The target was succinylglutamate desuccinylase from Colwellia.

Target sequence: MNQSTSSALATTTDKCRITSQSPLPSTLTDIYRDDVNLAVWQHSLTDNINRCIEKIIIQKPKFRTVMVLTPSNAYEHIANCLDDIEEIHDFCQHITLLVDMFCTLFELECAGLRLKLLDSPMCPRFHVDKVPCRLVTTLHGPATQWLPQEAVNRNKLGSGSNGLSDDCSGLINPTASIEQISCGDIALLKGENWHNNEQAGLVHRSPICAQSEQRLILTLDFMS

Starting minibinder: SPELRALQELAERQRRIARRRFAAVNGEEQFRSFQNQLNARVRLFGRLATGDNAERMFRETVGALEEAYRNAQRVVEELRRRLERARDDS

The predicted pose of the binder on its target:
Amino acid sequence: MNQSTSSALATTTDKCRITSQSPLPSTLTDIYRDDVNLAVWQHSLTDNINRCIEKIIIQKPKFRTVMVLTPSNAYEHIANCLDDIEEIHDFCQHITLLVDMFCTLFELECAGLRLKLLDSPMCPRFHVDKVPCRLVTTLHGPATQWLPQEAVNRNKLGSGSNGLSDDCSGLINPTASIEQISCGDIALLKGENWHNNEQAGLVHRSPICAQSEQRLILTLDFMS
Amino acid sequence: SPELRALQELAERQRRIARRRFAAVNGEEQFRSFQNQLNARVRLFGRLATGDNAERMFRETVGALEEAYRNAQRVVEELRRRLERARDDS
């Protein structure tokens, strides 16, 4: 008999995981709850920000940047990356807010930013992060897909899939639906390196894009 | 600001009561998680509230602190039930 259910259930099922979502930024503090793996501040991007993003897509179709930012230097560093794009203030201010908020939530002096325009998924397979926590927001295009704790067979992640796709490996409970964050939403994803979160990190992936579809994704990471 | 001071005082009162309640159920780890949640909510208010939104954010933060406290009470009750089951099994 396969032994995978009783041992895994004893350790992971006793530590149920839920999602916290609301239109309030204070929802992100729910990441400190032991039972929360995903906290989402439901947020809509302004027209000015969307217009700036459209210019980035047109003028910088291979745009990618990786930086270490503080709340005080974020605006200037982002603006320097966009030096030939007009009317960037609201976009730079939005990213500055994200850096400020992330550093405030976790009492950090700086954060590692990745901001990338993609025409194919960077992580097309469901996976868990090996960091304590990551901020993820999709600024254009389809956003992050994720699976609730009860919807996933973690033994099928990575090499456990035996080369089969996520849809065919048995990874996803047949009765479950794949969940998806909305464009503009600001999400904190708890990884396996968070205290007492082994085998309980949020299972997520980038959505598969159509051939000409593009995504602009921003992540913030701890810098230690 | 008087709003930030009021939130700090509310969080401190909630923290003091919760510490005793979690101690009674051997919930030190869960108390630390609650404490971190409260502190983060107050820090976020202090950072994000401005003159234009300060009253709204104050009301929302009060509500968030009260919600966190209600959730802590539910966790304490769950831990209490686990202790009772363990004693009954011994």
């Amino acid at each position: 008999m396969n032994q995978s259910t009783s041992s895994a259930l004893a350790t992971t099922t006793d530590k149920c995981r839920i999602t916290s979502q609301s239109p309030l930024p204070s929802t992100l503090t729910d990441i400190y709850r032991d039972d929360v793996n995903l906290a989402v501040w439901q947020h809509s991007l302004t027209d000015n920000i969307n217009r700036c993003i459209e210019k980035i897509i047109i003028q910088k179709p291979k745009f990618r940047t990786v930086m270490v930012l503080t709340p005080s230097n974020a605006y200037e560093h982002i603006a320097n990356c966009l030096d030939d794009i007009e009317e960037i203030h609201d976009f730079c201010q939005h990213i500055t807010l994200l850096v400020d908020m992330f550093c405030t939530l976790f009492e950090l002096e700086c954060a590692g930013l990745r901001l990338k325009l993609l025409d194919s998924p960077m992580c097309p397979r469901f996976h868990v992060d090996k960091v304590p926590c990551r901020l993820v927001t999709t600024l254009h295009g389809p956003a992050t897909q994720w699976l609730p704790q009860e919807a996933v067979n973690r033994n099928k992640l990575g090499s456990g899939s035996n080369g089969l796709s996520d849809d065919c490996s048995g990874l996803i409970n047949p009765t479950a639906s794949i969940e998806q964050i909305s464009c503009g939403d600001i999400a904190l994803l708890k990884g396996e390196n968070w205290h007492n979160n082994e085998q309980a990190g949020l299972v997520h992936r980038s959505p598969i894009c159509a051939q000409s579809e593009q995504r602009l994704i921003l992540t913030l990471d701890f810098m230690s | 600001s008087p709003e930030l001071r009021a939130l700090q005082e509310l969080a401190e009162r909630q923290r003091r009561i919760a510490r005793r309640r979690f101690a009674a159920v051997n919930g030190e780890e869960q108390f630390r998680s609650f404490q971190n949640q409260l502190n983060a909510r107050v820090r976020l208010f202090g950072r994000l509230a401005t003159g234009d939104n300060a009253e709204r954010m104050f009301r929302e933060t009060v509500g968030a602190l009260e919600e966190a406290y209600r959730n802590a009470q539910r966790v304490v009750e769950e831990l209490r039930r686990r202790l009772e089951r363990a004693r009954d099994d011994s």

All structures and binding outcomes described here were computed, not measured.

The first candidate changed N to H at position 36, in the binder's second helix, and predicted binding was severely compromised. The asparagine had rested against target Y32. With histidine the binder could not be placed reliably, leaving no contacts to explain the loss.

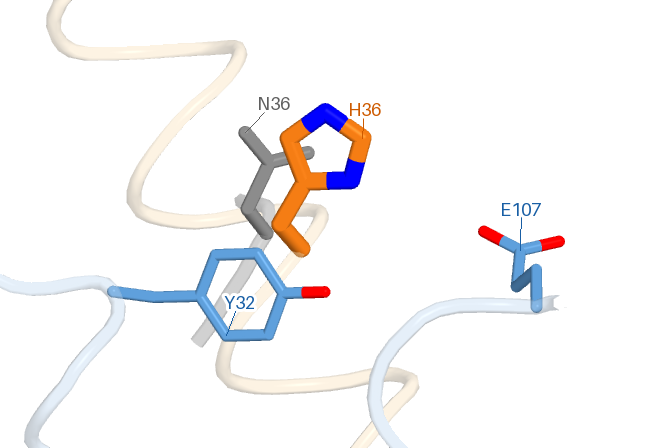
N to H at position 36, with the old side chain gray, the new one orange, and target Y32 and E107 blue. Dashes in these pictures mark polar contacts in a single prediction; the text follows the consensus of the predictions, so the two can differ.

As for A to Y at position 40, on the same helix, the binder was predicted to bind better. Alanine had touched target T29 and Y32. In a shifted pose, tyrosine lay against target T29, M101 and L105 and hydrogen-bonded to the P25 backbone, plausibly covering nonpolar surface while satisfying its hydroxyl. Binder R32 also gained a salt bridge to target E107. This became the working design.

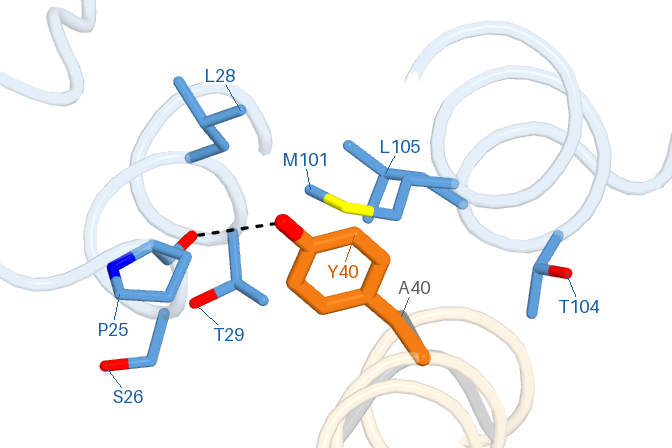
A to Y at position 40, poses overlaid, with target P25, T29, M101 and L105.

Against the working design, R to K at position 32 with R to F at position 47 gave far weaker predicted binding. K32 kept the salt bridge to target E107, whereas F47 lay along target Q93, T96, L97 and D100 but could not pair with D100's charge. That made position 47 the likelier culprit, though neither edit was tested alone.

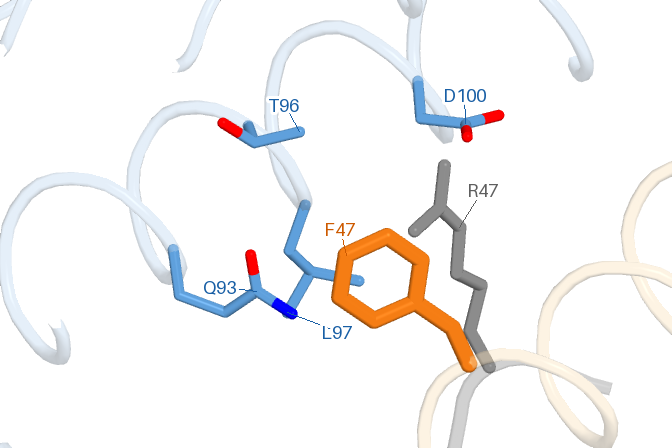
R to F at position 47, with target Q93, T96, L97 and D100.

The pairing of R to I at position 41 and E to K at position 67 registered as a predicted affinity gain. I41 still touched target T29, without arginine's hydrogen bond. On the third helix, where E67 had lacked a steady partner, K67 formed a salt bridge with target D30. Either could have helped, and both entered the working design.

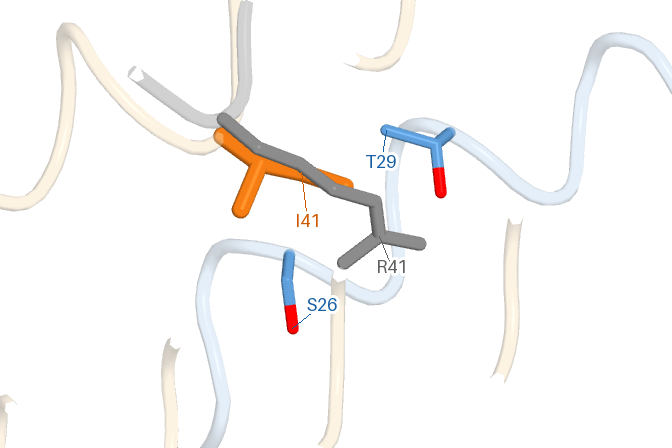
R to I at position 41, with target S26 and T29.

The modelled complex suggested that R to P at position 43 loosened binding. Arginine had leaned on target T104 and formed a salt bridge with D100, while proline made no lasting contact. Lacking a backbone NH, it may also have disturbed the helix.

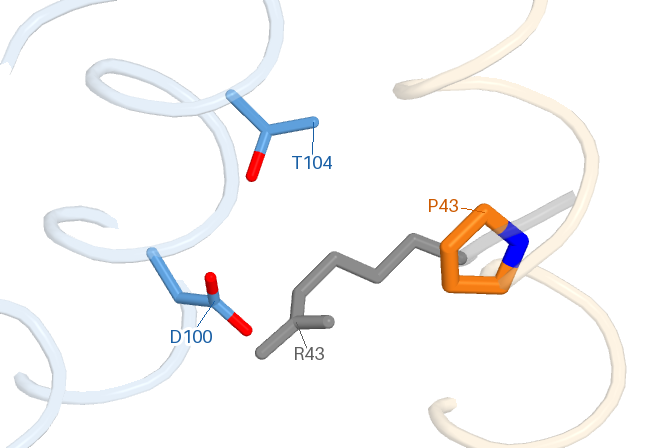
R to P at position 43, with target D100 and T104.

With N to R at position 36 and Y to A at position 40, predicted binding was essentially untouched. R36 stayed against target Y32 without the hydrogen bond, and A40 gave up target M101 and L105. The binder shifted, however, and new hydrogen bonds from its S33 to target D34 and its Q37 to target T29 and D30 may have compensated. The working design kept Y40.

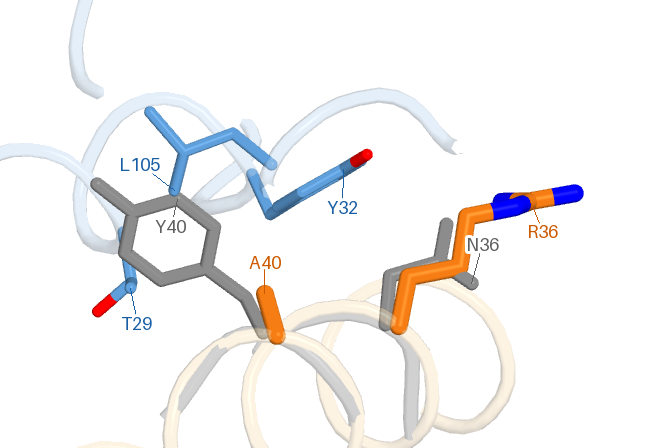
Y to A at position 40 and N to R at position 36, poses overlaid, with target T29, Y32 and L105.

As for Q to Y at position 37 with L to V at position 44, modelled binding ended up far worse. Both positions kept their target partners, T29 and Y32 for the first and P25 and M101 for the second, which explained little. Binder R43 did lose target T104, and binder L48 lost target P25, hinting at a poorer fit.

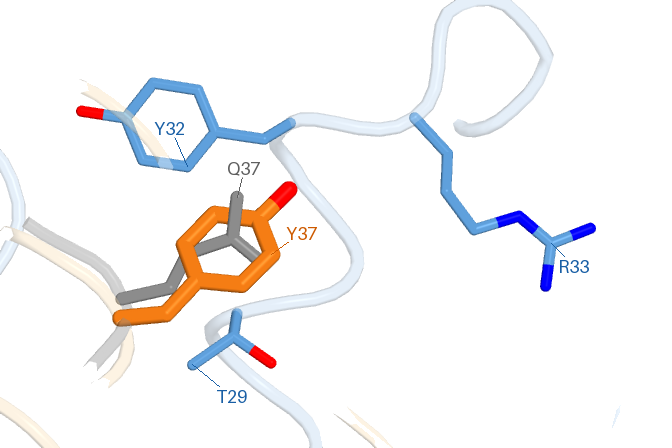
Q to Y at position 37, with target T29, Y32 and R33.

Retried on the working design, N to H at position 36 gave roughly equivalent predicted binding. Histidine touched and hydrogen-bonded to target Y32 and E107. The same edit had been very costly at the start, so the intervening edits had apparently made the interface more tolerant.

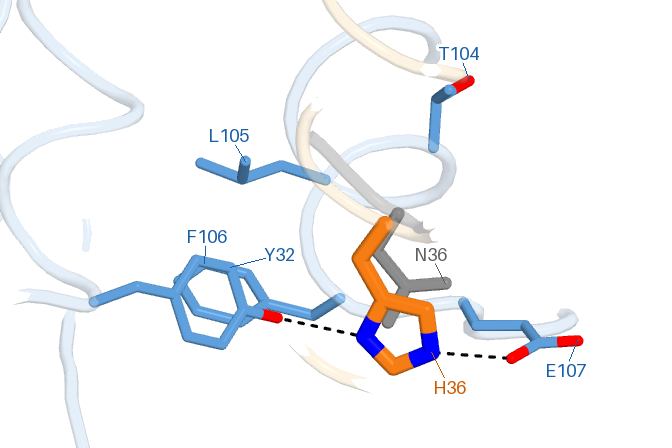
N to H at position 36, with target Y32 and T104 through E107.

The candidate combining N to Q at position 39 with Y to A at position 40 registered little change in predicted affinity. N39 had only grazed target T104, and Q39 found no regular partner. The pose moved again, with hydrogen bonds to target D34 and D30 perhaps offsetting the missing ring.

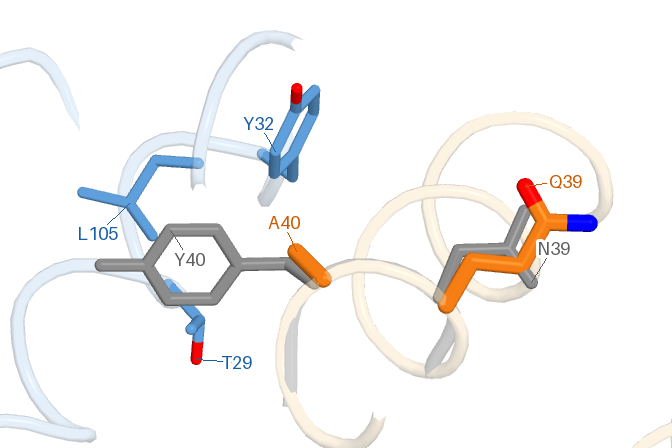
Y to A at position 40, poses overlaid, with target T29, Y32 and L105.

Modelling suggested that N to K at position 36 with Y to A at position 40 left binding about the same. Like arginine, lysine lay on target Y32 without a hydrogen bond, and binder S33 and Q37 found the same alternative partners.

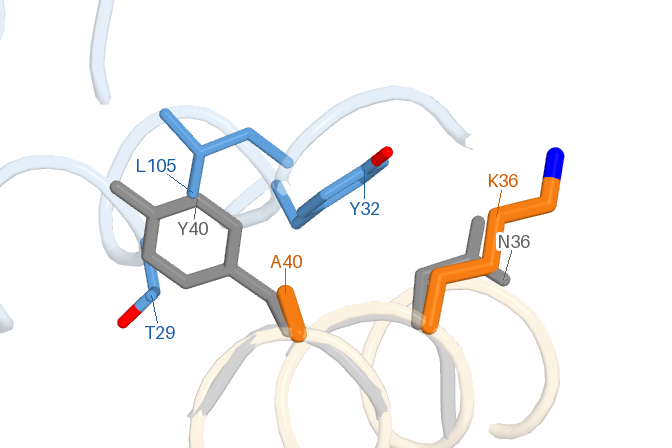
Y to A at position 40 and N to K at position 36, poses overlaid, with target T29, Y32 and L105.

When Y to E at position 40 was made, predicted binding was badly compromised. The pose shifted, and glutamate sat against target Y32 and L105, close to E107. Since alanine had been tolerated, charge repulsion and the cost of burying a carboxylate seemed likelier causes than loss of the ring alone.

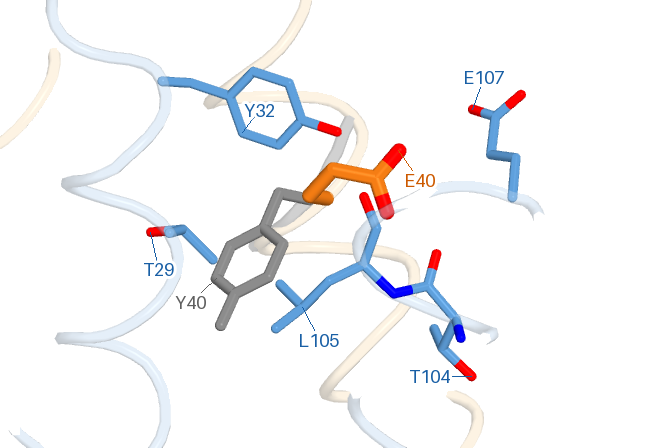
Y to E at position 40, poses overlaid, with target Y32, L105 and E107.

As for N to K at position 36 alone, the binder was expected to bind about as well as before. Lysine lost the hydrogen bond to target Y32 but lay against both Y32 and E107, suggesting that this bond was dispensable.

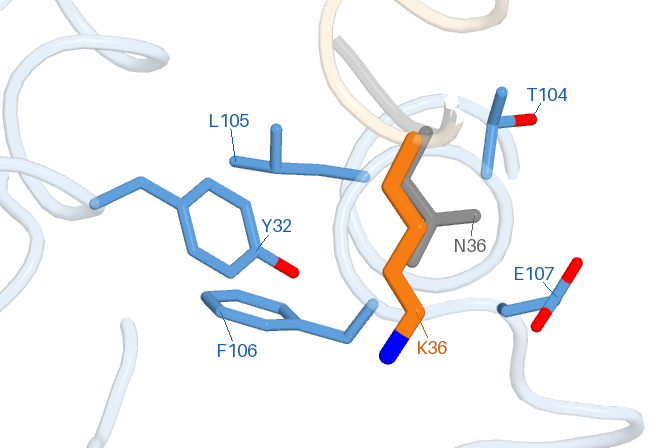
N to K at position 36, with target Y32 and T104 through E107.

Compared with the working design, Y to W at position 40 with R to W at position 47 gave weaker predicted binding. W40 spread across the tyrosine's site and hydrogen-bonded to the target M101 backbone, while W47 replaced the salt bridge to target D100 with a hydrogen bond. The lost charge echoed the phenylalanine candidate, but either tryptophan could have been responsible.

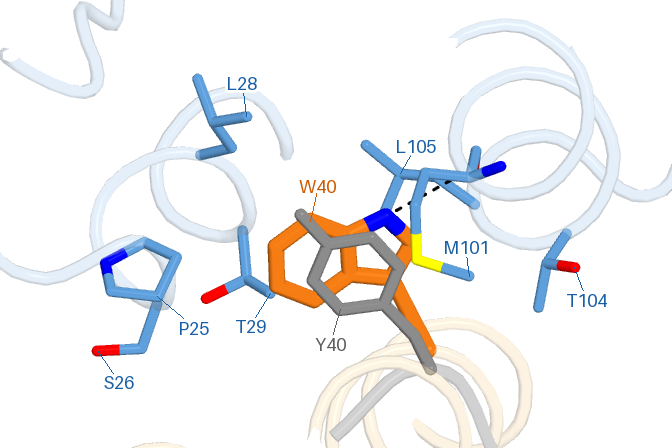
Y to W at position 40, with target P25, L28, T29, M101 and L105.

Combining Y to A at position 40 with A to S at position 64 registered as roughly neutral for predicted affinity. A64 had just brushed target S26, and serine hydrogen-bonded to it. The pose shifted as in the other alanine candidates, with no net benefit.

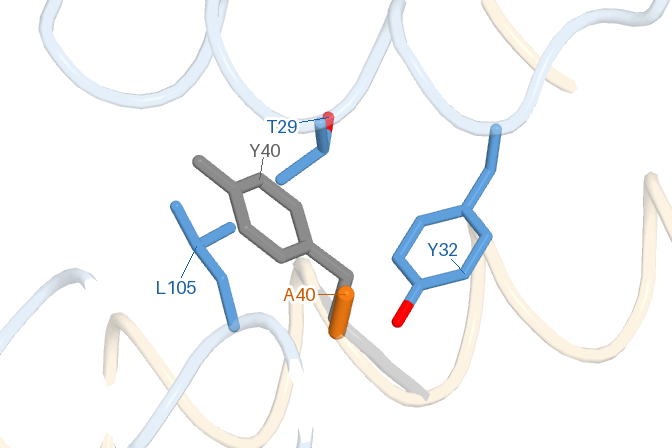
Y to A at position 40, poses overlaid, beside target T29, Y32 and L105.

The modelled complex indicated that Y to A at position 40 with N to E at position 71 hardly changed binding. N71 had skimmed target D30 and R33. In the shifted pose, E71 formed a salt bridge with target R33 but also approached D35, so attraction and repulsion may have cancelled.

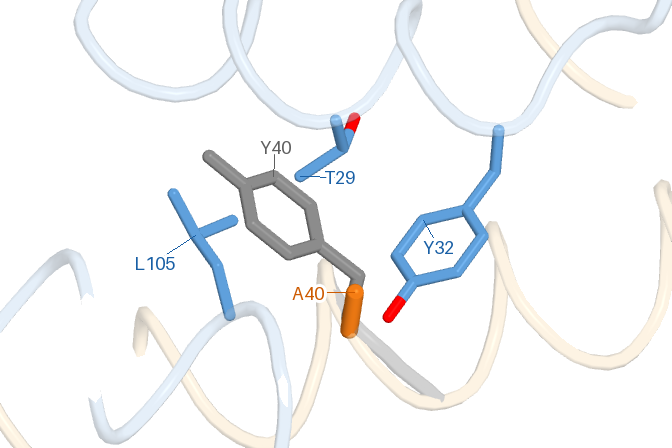
Y to A at position 40, poses overlaid, near target T29, Y32 and L105.

With Y to I at position 40, predicted binding was compromised. The binder moved, and isoleucine met target Y32, L105 and E107, losing L28, M101 and the hydrogen bond to P25. Its branched side chain perhaps could neither reach as tyrosine did nor tuck in like alanine.

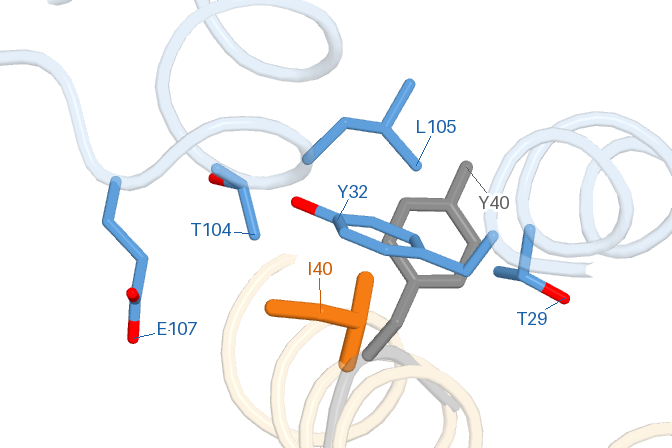
Y to I at position 40, poses overlaid, with target Y32, L105 and E107.

The best design overall carried A to Y at position 40, R to I at position 41 and E to K at position 67. Its interface was confidently modelled, and it was predicted to bind far better than the start.

Final sequence: SPELRALQELAERQRRIARRRFAAVNGEEQFRSFQNQLNYIVRLFGRLATGDNAERMFRETVGALEKAYRNAQRVVEELRRRLERARDDS

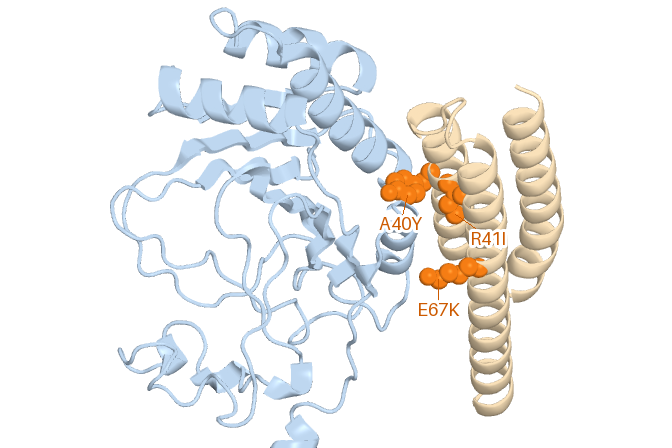
The final complex, with the target pale blue, the binder pale orange and the changed side chains as orange spheres.

The predictions favored a second helix that covered the target's nonpolar patch, with complementary charges around it. At binder position 40 they favored tyrosine, reaching target L28, T29, M101, L105 and the P25 backbone, although alanine kept pace in a shifted pose when accompanied by other edits. Nonpolar binder I41, L44 and L48 extended the packing over target T29, P25, M101, W41 and L97. Basic binder residues met the target's acids: R43 and R47 at D100, R32 at E107, and K67 at D30. Binder position 36 accepted several polar side chains against target Y32, though histidine was tolerated only in the improved design.

The predictions disfavored glutamate or isoleucine at position 40 and proline at 43. Aromatics at 47, and tyrosine at 37 with valine at 44, also looked worth avoiding, though that evidence came only from paired edits.